# Mutating a minibinder against a peptidase S9A domain protein

The target was a peptidase S9A N-terminal domain-containing protein from an unclassified Mesorhizobium.

Target sequence: MRVLFIALAFLSLTQAATAEPLTYTNERFGTSATFPADIFTQQQEPPENGDGLTWQSADGASLAIFGSYNALDETPRSRQATAKAAGERELTYSKAGKNWLVLSGFEGNVVFYERYLFGASGTVHGLVLKYPRSHKAKYDPLTGKIATSLKGP

Starting binder sequence: MILRFRTPKGKLKEFEVNSLKEAINILRQVIRRAKIKAVQAEFEDYVLTVTSDGRAVLNELDD

This is the structural model for those sequences.
């Protein structure tokens, strides 16, 4: 009798827990970060080159996690200087450490937050979080935890 | 696939890429961030030229 599988389908209904934090790890670059998957529910089409992924939330936020080659041998400070000089967005915060860079501010009605880790072997691991200005109360408290989870070799 | 080019400061860079599209995107990033008008690279057995107007041209290496 095959009824046992129907009874086990009833077991799947007992998983009423909210989505646990999801850790994404990119196989190509080793870039990883952890974020609330019950908020960033809408995984986007994977890029052809396999360098990362992007998720969207139902209320217009987006989170991208990716690795990249440091093609110009940029340092955190040199990339910071380039970002300050570009002038295409309202950069309200920037800080460069020895091997990391944080940039944040506004693109019109969108808040942006970017964190980069300058890894060994010429790799840069990136995290870009964007959300509507009207939703700062929801997303500002989440940003620190998501951003500090960024890792890569 | 191998992308090889010389940075504006003269340093030779070599990257393993998964596609021509990725190679072009790397060179477009180089153009944007280095504020140069063009970059020429070696991509497999081809010469890949990318310009600041967004054009990308691939020519075979015959010799």
């Amino acid at each position: 009798m095959r009824v046992l599988f129907i009874a086990l389908a009833f077991l799947s209904l007992t998983q009423a827990a909210t989505a646990e934090p999801l850790t994404y790890t990119n196989e190509r670059f080793g870039t990883s970060a952890t974020f609330p998957a019950d908020i960033f529910t809408q995984q986007q089409e994977p890029p052809e080159n396999g360098d990362g992924l992007t998720w969207q939330s139902a209320d217009g936020a987006s989170l991208a996690i990716f690795g990249s080659y440091n093609a110009l041998d940029e340092t955190p400070r040199s990339r910071q200087a380039t970002a300050k000089a570009a002038g295409e967005r309202e950069l309200t915060y920037s800080k460069a450490g020895k091997n990391w860079l944080v940039l944040s501010g506004f693109e019109g009605n969108v808040v942006f937050y970017e964190r980069y880790l300058f890894g060994a072997s010429g790799t840069v691991h990136g995290l870009v979080l964007k959300y509507p200005r009207s939703h700062k109360a929801k997303y500002d408290p989440l940003t620190g935890k998501i951003a500090t989870s960024l890792k890569g070799p | 696939m191998i992308l090889r080019f010389r940075t504006p400061k003269g340093k030779l860079k070599e990257f393993e890429v998964n596609s021509l599209k990725e190679a072009i995107n790397i060179l477009r990033q180089v153009i944007r961030r280095a504020k140069i008008k063009a970059v020429q690279a070696e991509f497999e057995d081809y010469v890949l030229t990318v310009t600041s107007d967004g054009r990308a041209v691939l020519n075979e290496l015959d010799d």

All structures and changes in binding described here were predicted by computation, and none was confirmed by measurement.

## 1. p.Phe15Tyr

With p.Phe15Tyr applied, predicted binding was maintained, and the starting design remained the incumbent. On the binder's second strand, either ring rested against target Tyr69 and Ala71. Elsewhere, binder Glu16 and Asn18 lost hydrogen bonds while Lys21 gained a salt bridge to target Glu48, possibly an even trade.

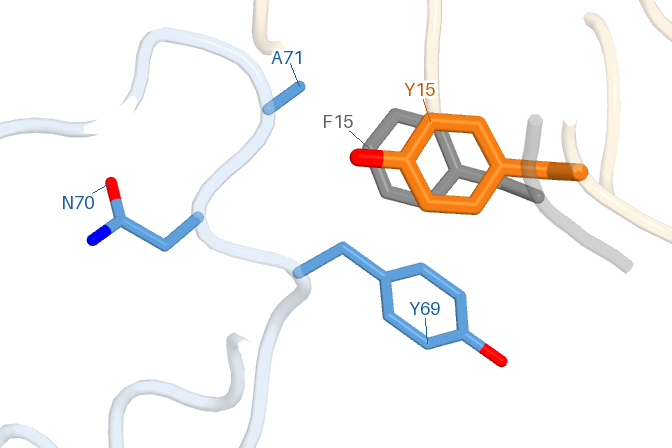
Close-up of p.Phe15Tyr, with the old side chain in gray, the new one in orange, and target Tyr69, Asn70 and Ala71 in blue. In every panel, a dashed line is a polar contact in that particular model; the text counts only contacts that most of the models share.

## 2. p.Pro8Gly and p.Val17Ala

The bottom line on p.Pro8Gly with p.Val17Ala was far poorer predicted binding. Binder Pro8, in a loop, had only grazed target Leu72, as strand residue Val17 had target Arg28. The candidate could not be placed reliably on the target. Such light contacts hardly explain that, though a floppier loop or a less stable strand might.

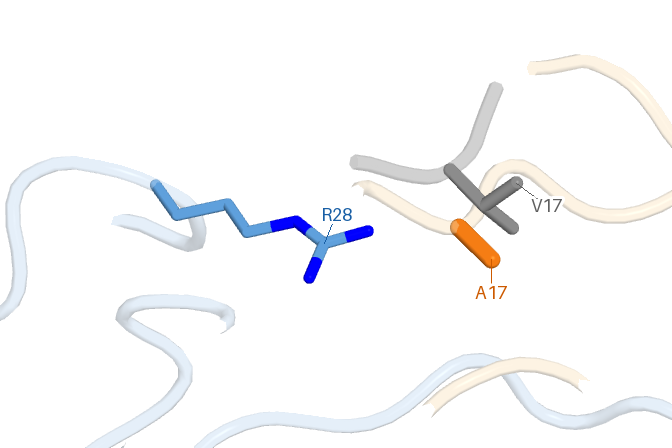
The p.Val17Ala mutation beside target Arg28.

## 3. p.Ala34Glu

For p.Ala34Glu, the computed verdict was a probable impairment. Ala34, on the binder's first helix, had sat against target Leu72, and glutamate left no trustworthy bound arrangement. A larger, charged side chain was probably a poor neighbor for that leucine.

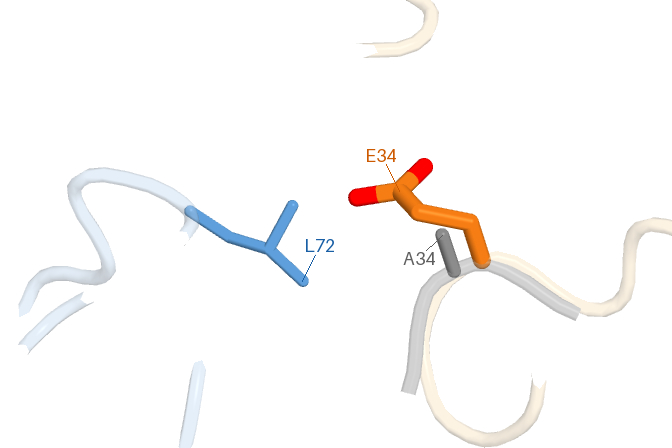
The p.Ala34Glu mutation next to target Leu72.

## 4. p.Glu22Arg

As for p.Glu22Arg, the candidate was predicted to bind much like the incumbent. Glu22, on the binder's first helix, had formed a salt bridge with target Arg28 and touched Asn49. Arginine lay against Arg28 despite their like charges. Binder Glu16 and Asn18 lost hydrogen bonds, but Gln29 made new ones to the target backbone at Glu48 and Asn49, which may have compensated.

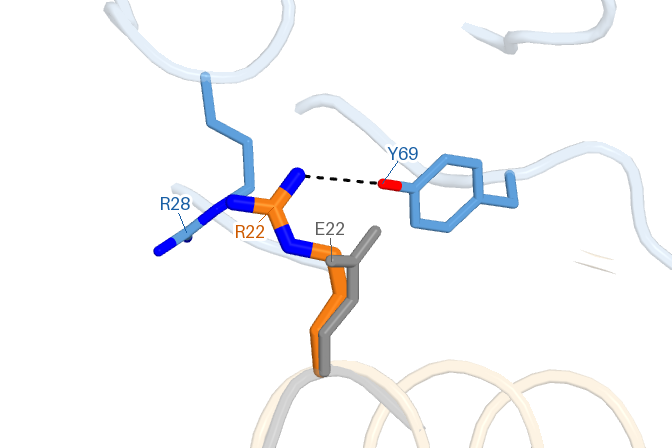
The p.Glu22Arg mutation near target Arg28 and Tyr69, with the old binder laid onto the new pose.

## 5. p.Asn18Asp

With p.Asn18Asp in place, binding was expected to hold steady. Asn18, in a binder loop, had hydrogen-bonded to the backbone of target Asn49, whereas aspartate found no lasting partner. That bond appeared dispensable, or was offset by new contacts such as binder Thr7 and Arg33 against target Leu72.

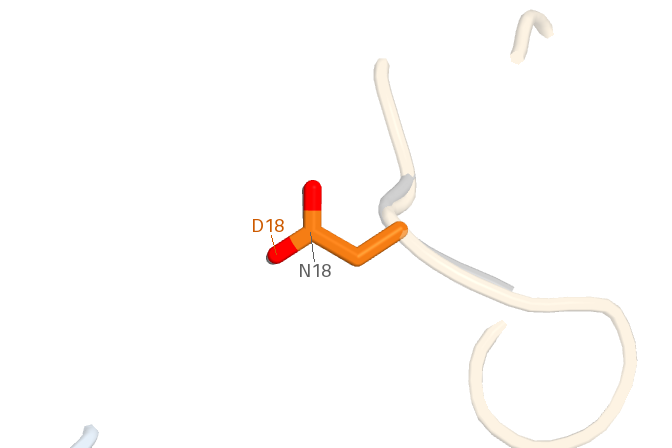
The p.Asn18Asp mutation, with the old binder laid onto the new pose and no target residue close enough to draw.

## 6. p.Glu22Asp

The upshot of p.Glu22Asp was essentially unchanged predicted binding. The shorter acid kept the salt bridge to target Arg28 but no longer leaned on Asn49, suggesting that glutamate's extra reach mattered little.

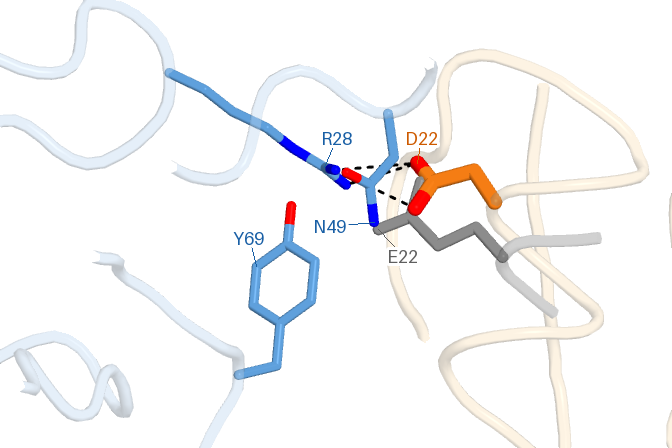
The p.Glu22Asp mutation among target Arg28, Asn49 and Tyr69.

## 7. p.Val30Lys

Against this target, p.Val30Lys was modelled as a large impairment. Val30, on the binder's first helix, had nestled against target Leu72, and with lysine no convincing complex emerged. As at position 34, the likely problem was a long, charged side chain where a small nonpolar one had covered the leucine.

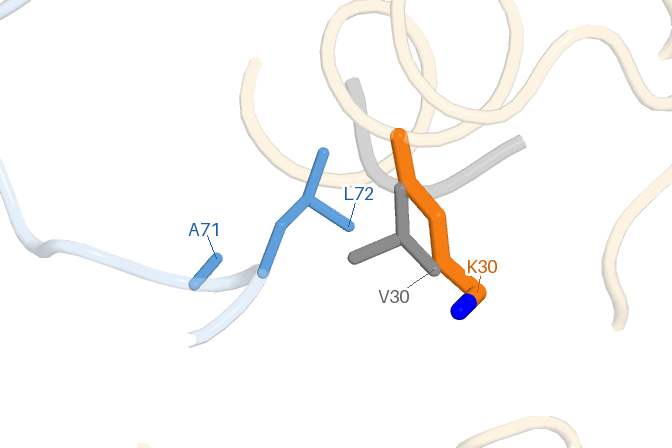
The p.Val30Lys mutation facing target Ala71 and Leu72.

## 8. p.Asn18Arg

The binder carrying p.Asn18Arg was predicted to bind more tightly, and it became the incumbent. Arginine kept the loop's hydrogen bond to the backbone of target Asn49 and added close contact with both Asn49 and Arg28. The extra surface covered by its long side chain apparently outweighed any repulsion between the two arginines.

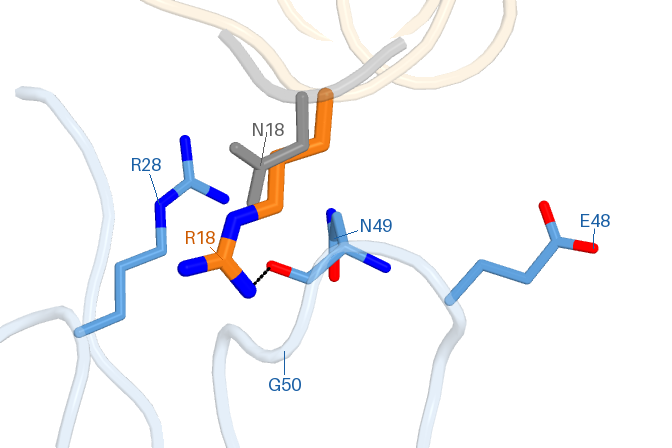
The p.Asn18Arg mutation with target Arg28, Glu48, Asn49 and Gly50.

## 9. p.Lys11Arg

With p.Lys11Arg added to the Arg18 design, predicted binding stayed level, and the mutation was not kept. Both residues reached from the binder's second strand to form a salt bridge with target Asp73, so either positive group seemed to serve.

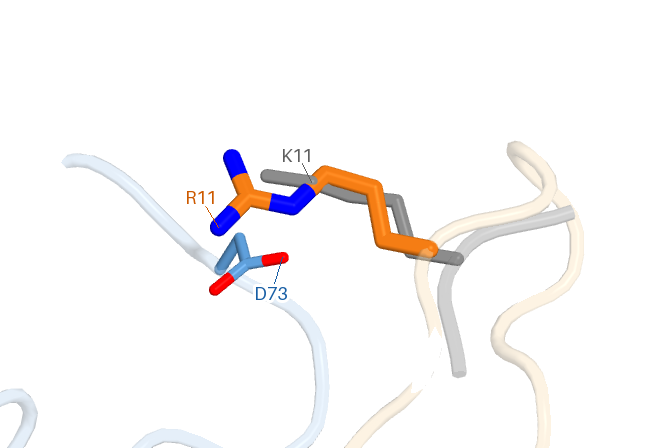
The p.Lys11Arg mutation opposite target Asp73.

## 10. p.Gln29Tyr and p.Arg33Val

The bottom line on p.Gln29Tyr with p.Arg33Val was greatly improved predicted binding, and both joined Arg18 in the incumbent. On the binder's first helix, Gln29 had lacked a steady partner. Tyrosine lay against target Glu74 and hydrogen-bonded to both Glu74 and Arg79.

One turn along, binder Arg33 had paired with target Glu74 but also sat near the positive Arg79. Valine gave up the salt bridge, removed that like-charge encounter and met target Leu72 instead. Binder Ile26 and Ala34 lost their packing against target Tyr69 and Leu72, respectively. The helix plausibly now matched both the polar and the greasy parts of this surface, though the gain could not be divided between the mutations.

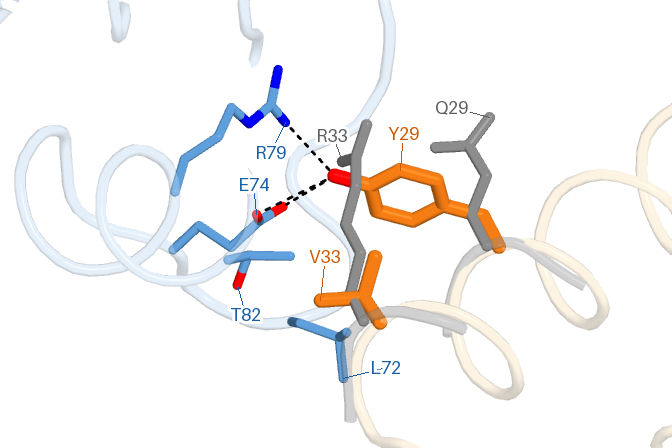
The p.Gln29Tyr and p.Arg33Val mutations with target Leu72, Glu74, Arg79 and Thr82.

## 11. p.Pro8Leu and p.Arg18Ser

For p.Pro8Leu with p.Arg18Ser, the prediction was a severe impairment. In the binder's loops, Leu8 made no steady contact where proline had brushed target Leu72, and neighboring Thr7 lost its hold on that leucine. Ser18 only skimmed target Arg28 and Asn49, without arginine's packing or hydrogen bond. Losing Arg18 probably hurt, given its earlier benefit, but Leu8 may have contributed.

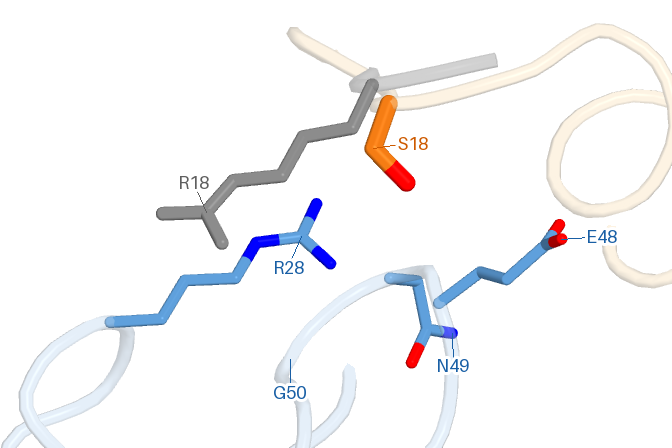
The p.Arg18Ser mutation near target Arg28, Glu48, Asn49 and Gly50.

## 12. p.Phe15Tyr

Tried on the current incumbent, p.Phe15Tyr gave a candidate expected to bind about as tightly, so Phe15 stayed. The ring still covered target Tyr69 and Ala71, and this time tyrosine also hydrogen-bonded to the backbone of Asn70. Such a bond may gain little when it merely replaces bonds to water.

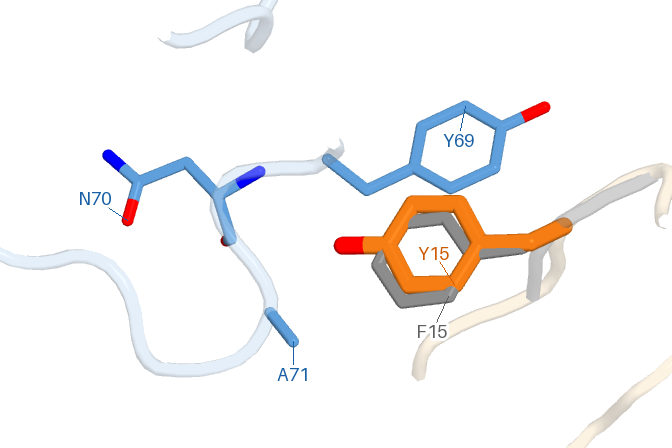
The p.Phe15Tyr mutation alongside target Tyr69, Asn70 and Ala71.

## 13. p.Val17Trp and p.Glu22Ser

With p.Val17Trp and p.Glu22Ser applied, predicted binding was sharply reduced. Despite its size, binder Trp17 made only glancing contact with target Arg28 and Asn49. Ser22 still touched target Asn49 but lost the salt bridge to Arg28, and binder Glu16 lost its backbone hydrogen bond to target Tyr69.

Since p.Glu22Arg had given up the same salt bridge at no clear cost, tryptophan's bulk may have disturbed the strand. That comparison came from an earlier incumbent, however, and neither of these mutations was tested alone.

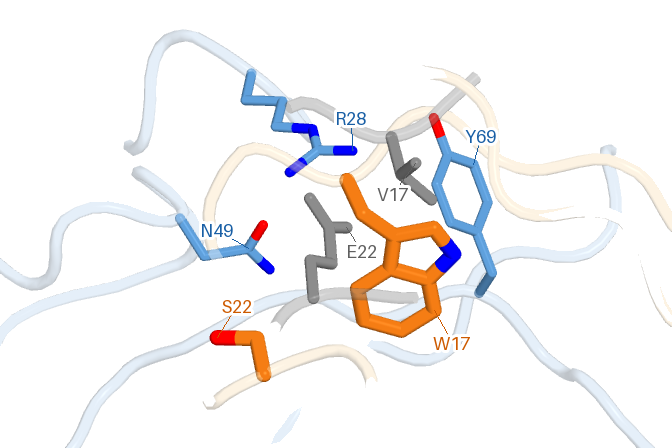
The p.Val17Trp and p.Glu22Ser mutations with target Arg28, Asn49 and Tyr69.

## 14. p.Ala34Ser

The net result of p.Ala34Ser was no real change in computed binding, and alanine was retained. By now this helix position only brushed target Leu72, and serine did the same. A small, neutral polar group seemed acceptable at the rim, whereas glutamate had hurt in the starting design.

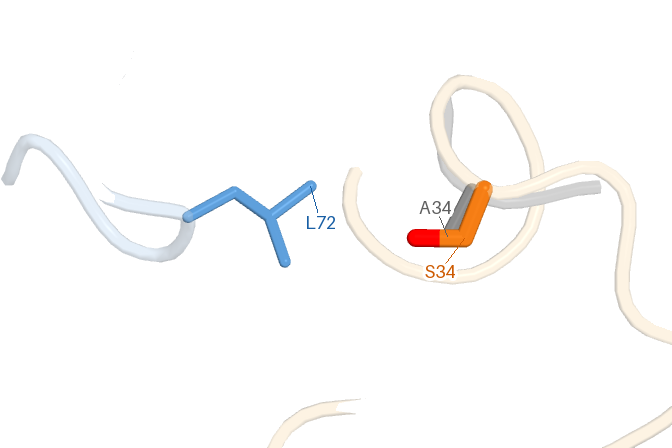
The p.Ala34Ser mutation beside target Leu72.

## 15. p.Glu16Pro

On this target, p.Glu16Pro was modelled as a probable wash, and the incumbent stood. Proline preserved this strand position's backbone hydrogen bonds to target Arg28 and Tyr69 and added packing against Tyr69. Proline has no backbone NH to donate, so the bonds presumably used its carbonyl oxygen, which glutamate offers too.

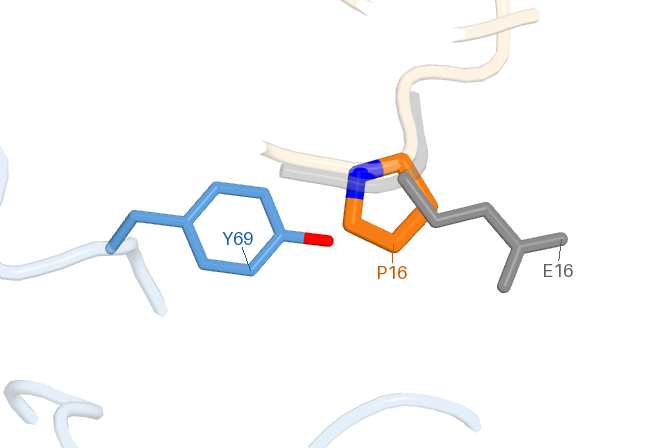
The p.Glu16Pro mutation next to target Tyr69.

## 16. p.Tyr29Phe

As for p.Tyr29Phe, the candidate was predicted to bind far more loosely. Phenylalanine still lay against target Glu74, but the hydrogen bonds to Glu74 and Arg79 were gone. Only a hydroxyl had been removed, which strongly suggested that its bonds to these charged residues were central to the value of binder Tyr29.

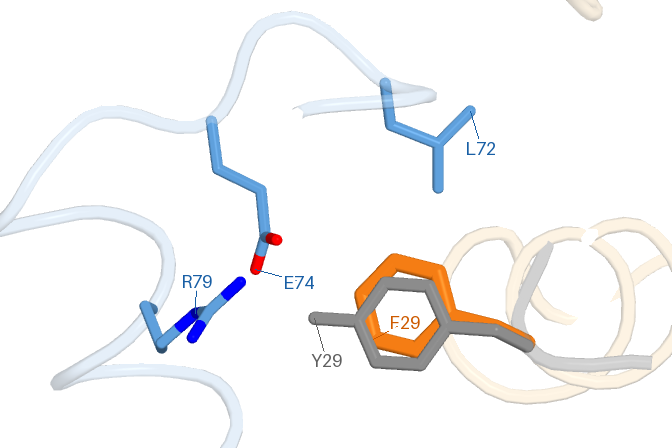
The p.Tyr29Phe mutation with target Leu72, Glu74 and Arg79.

## The final design and what the target wants

The best design was candidate 10, which carried p.Asn18Arg, p.Gln29Tyr and p.Arg33Val. It was predicted to bind far better than the start, with a confidently modelled interface.

Final binder sequence: MILRFRTPKGKLKEFEVRSLKEAINILRYVIRVAKIKAVQAEFEDYVLTVTSDGRAVLNELDD

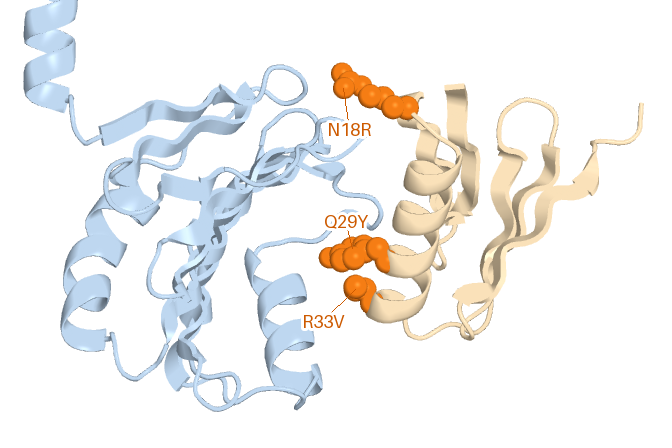
The whole final complex, with the target in pale blue, the binder in pale orange and the side chains that differ from the start as orange spheres.

On the binder's first helix, the predictions favored tyrosine at 29, with its hydroxyl reaching target Glu74 and Arg79, and compact nonpolar residues at 30 and 33 around target Leu72, which binder Thr7 also touched. At loop position 18 they favored arginine, long enough to lie against target Arg28 and Asn49.

The binder's second strand supplied positive charges at 11 and 13 for target Asp73, an aromatic ring at 15 for target Tyr69 and Ala71, and backbone hydrogen bonds from 16. Binder Glu22 paired with target Arg28, although aspartate and even arginine were tolerated there in the starting design.

The predictions argued against removing the Tyr29 hydroxyl and against placing lysine at 30 or glutamate at 34, next to target Leu72. They also disfavored the paired changes tried at binder positions 8 and 17, 8 and 18, and 17 and 22, where the blame could not be assigned to a single mutation.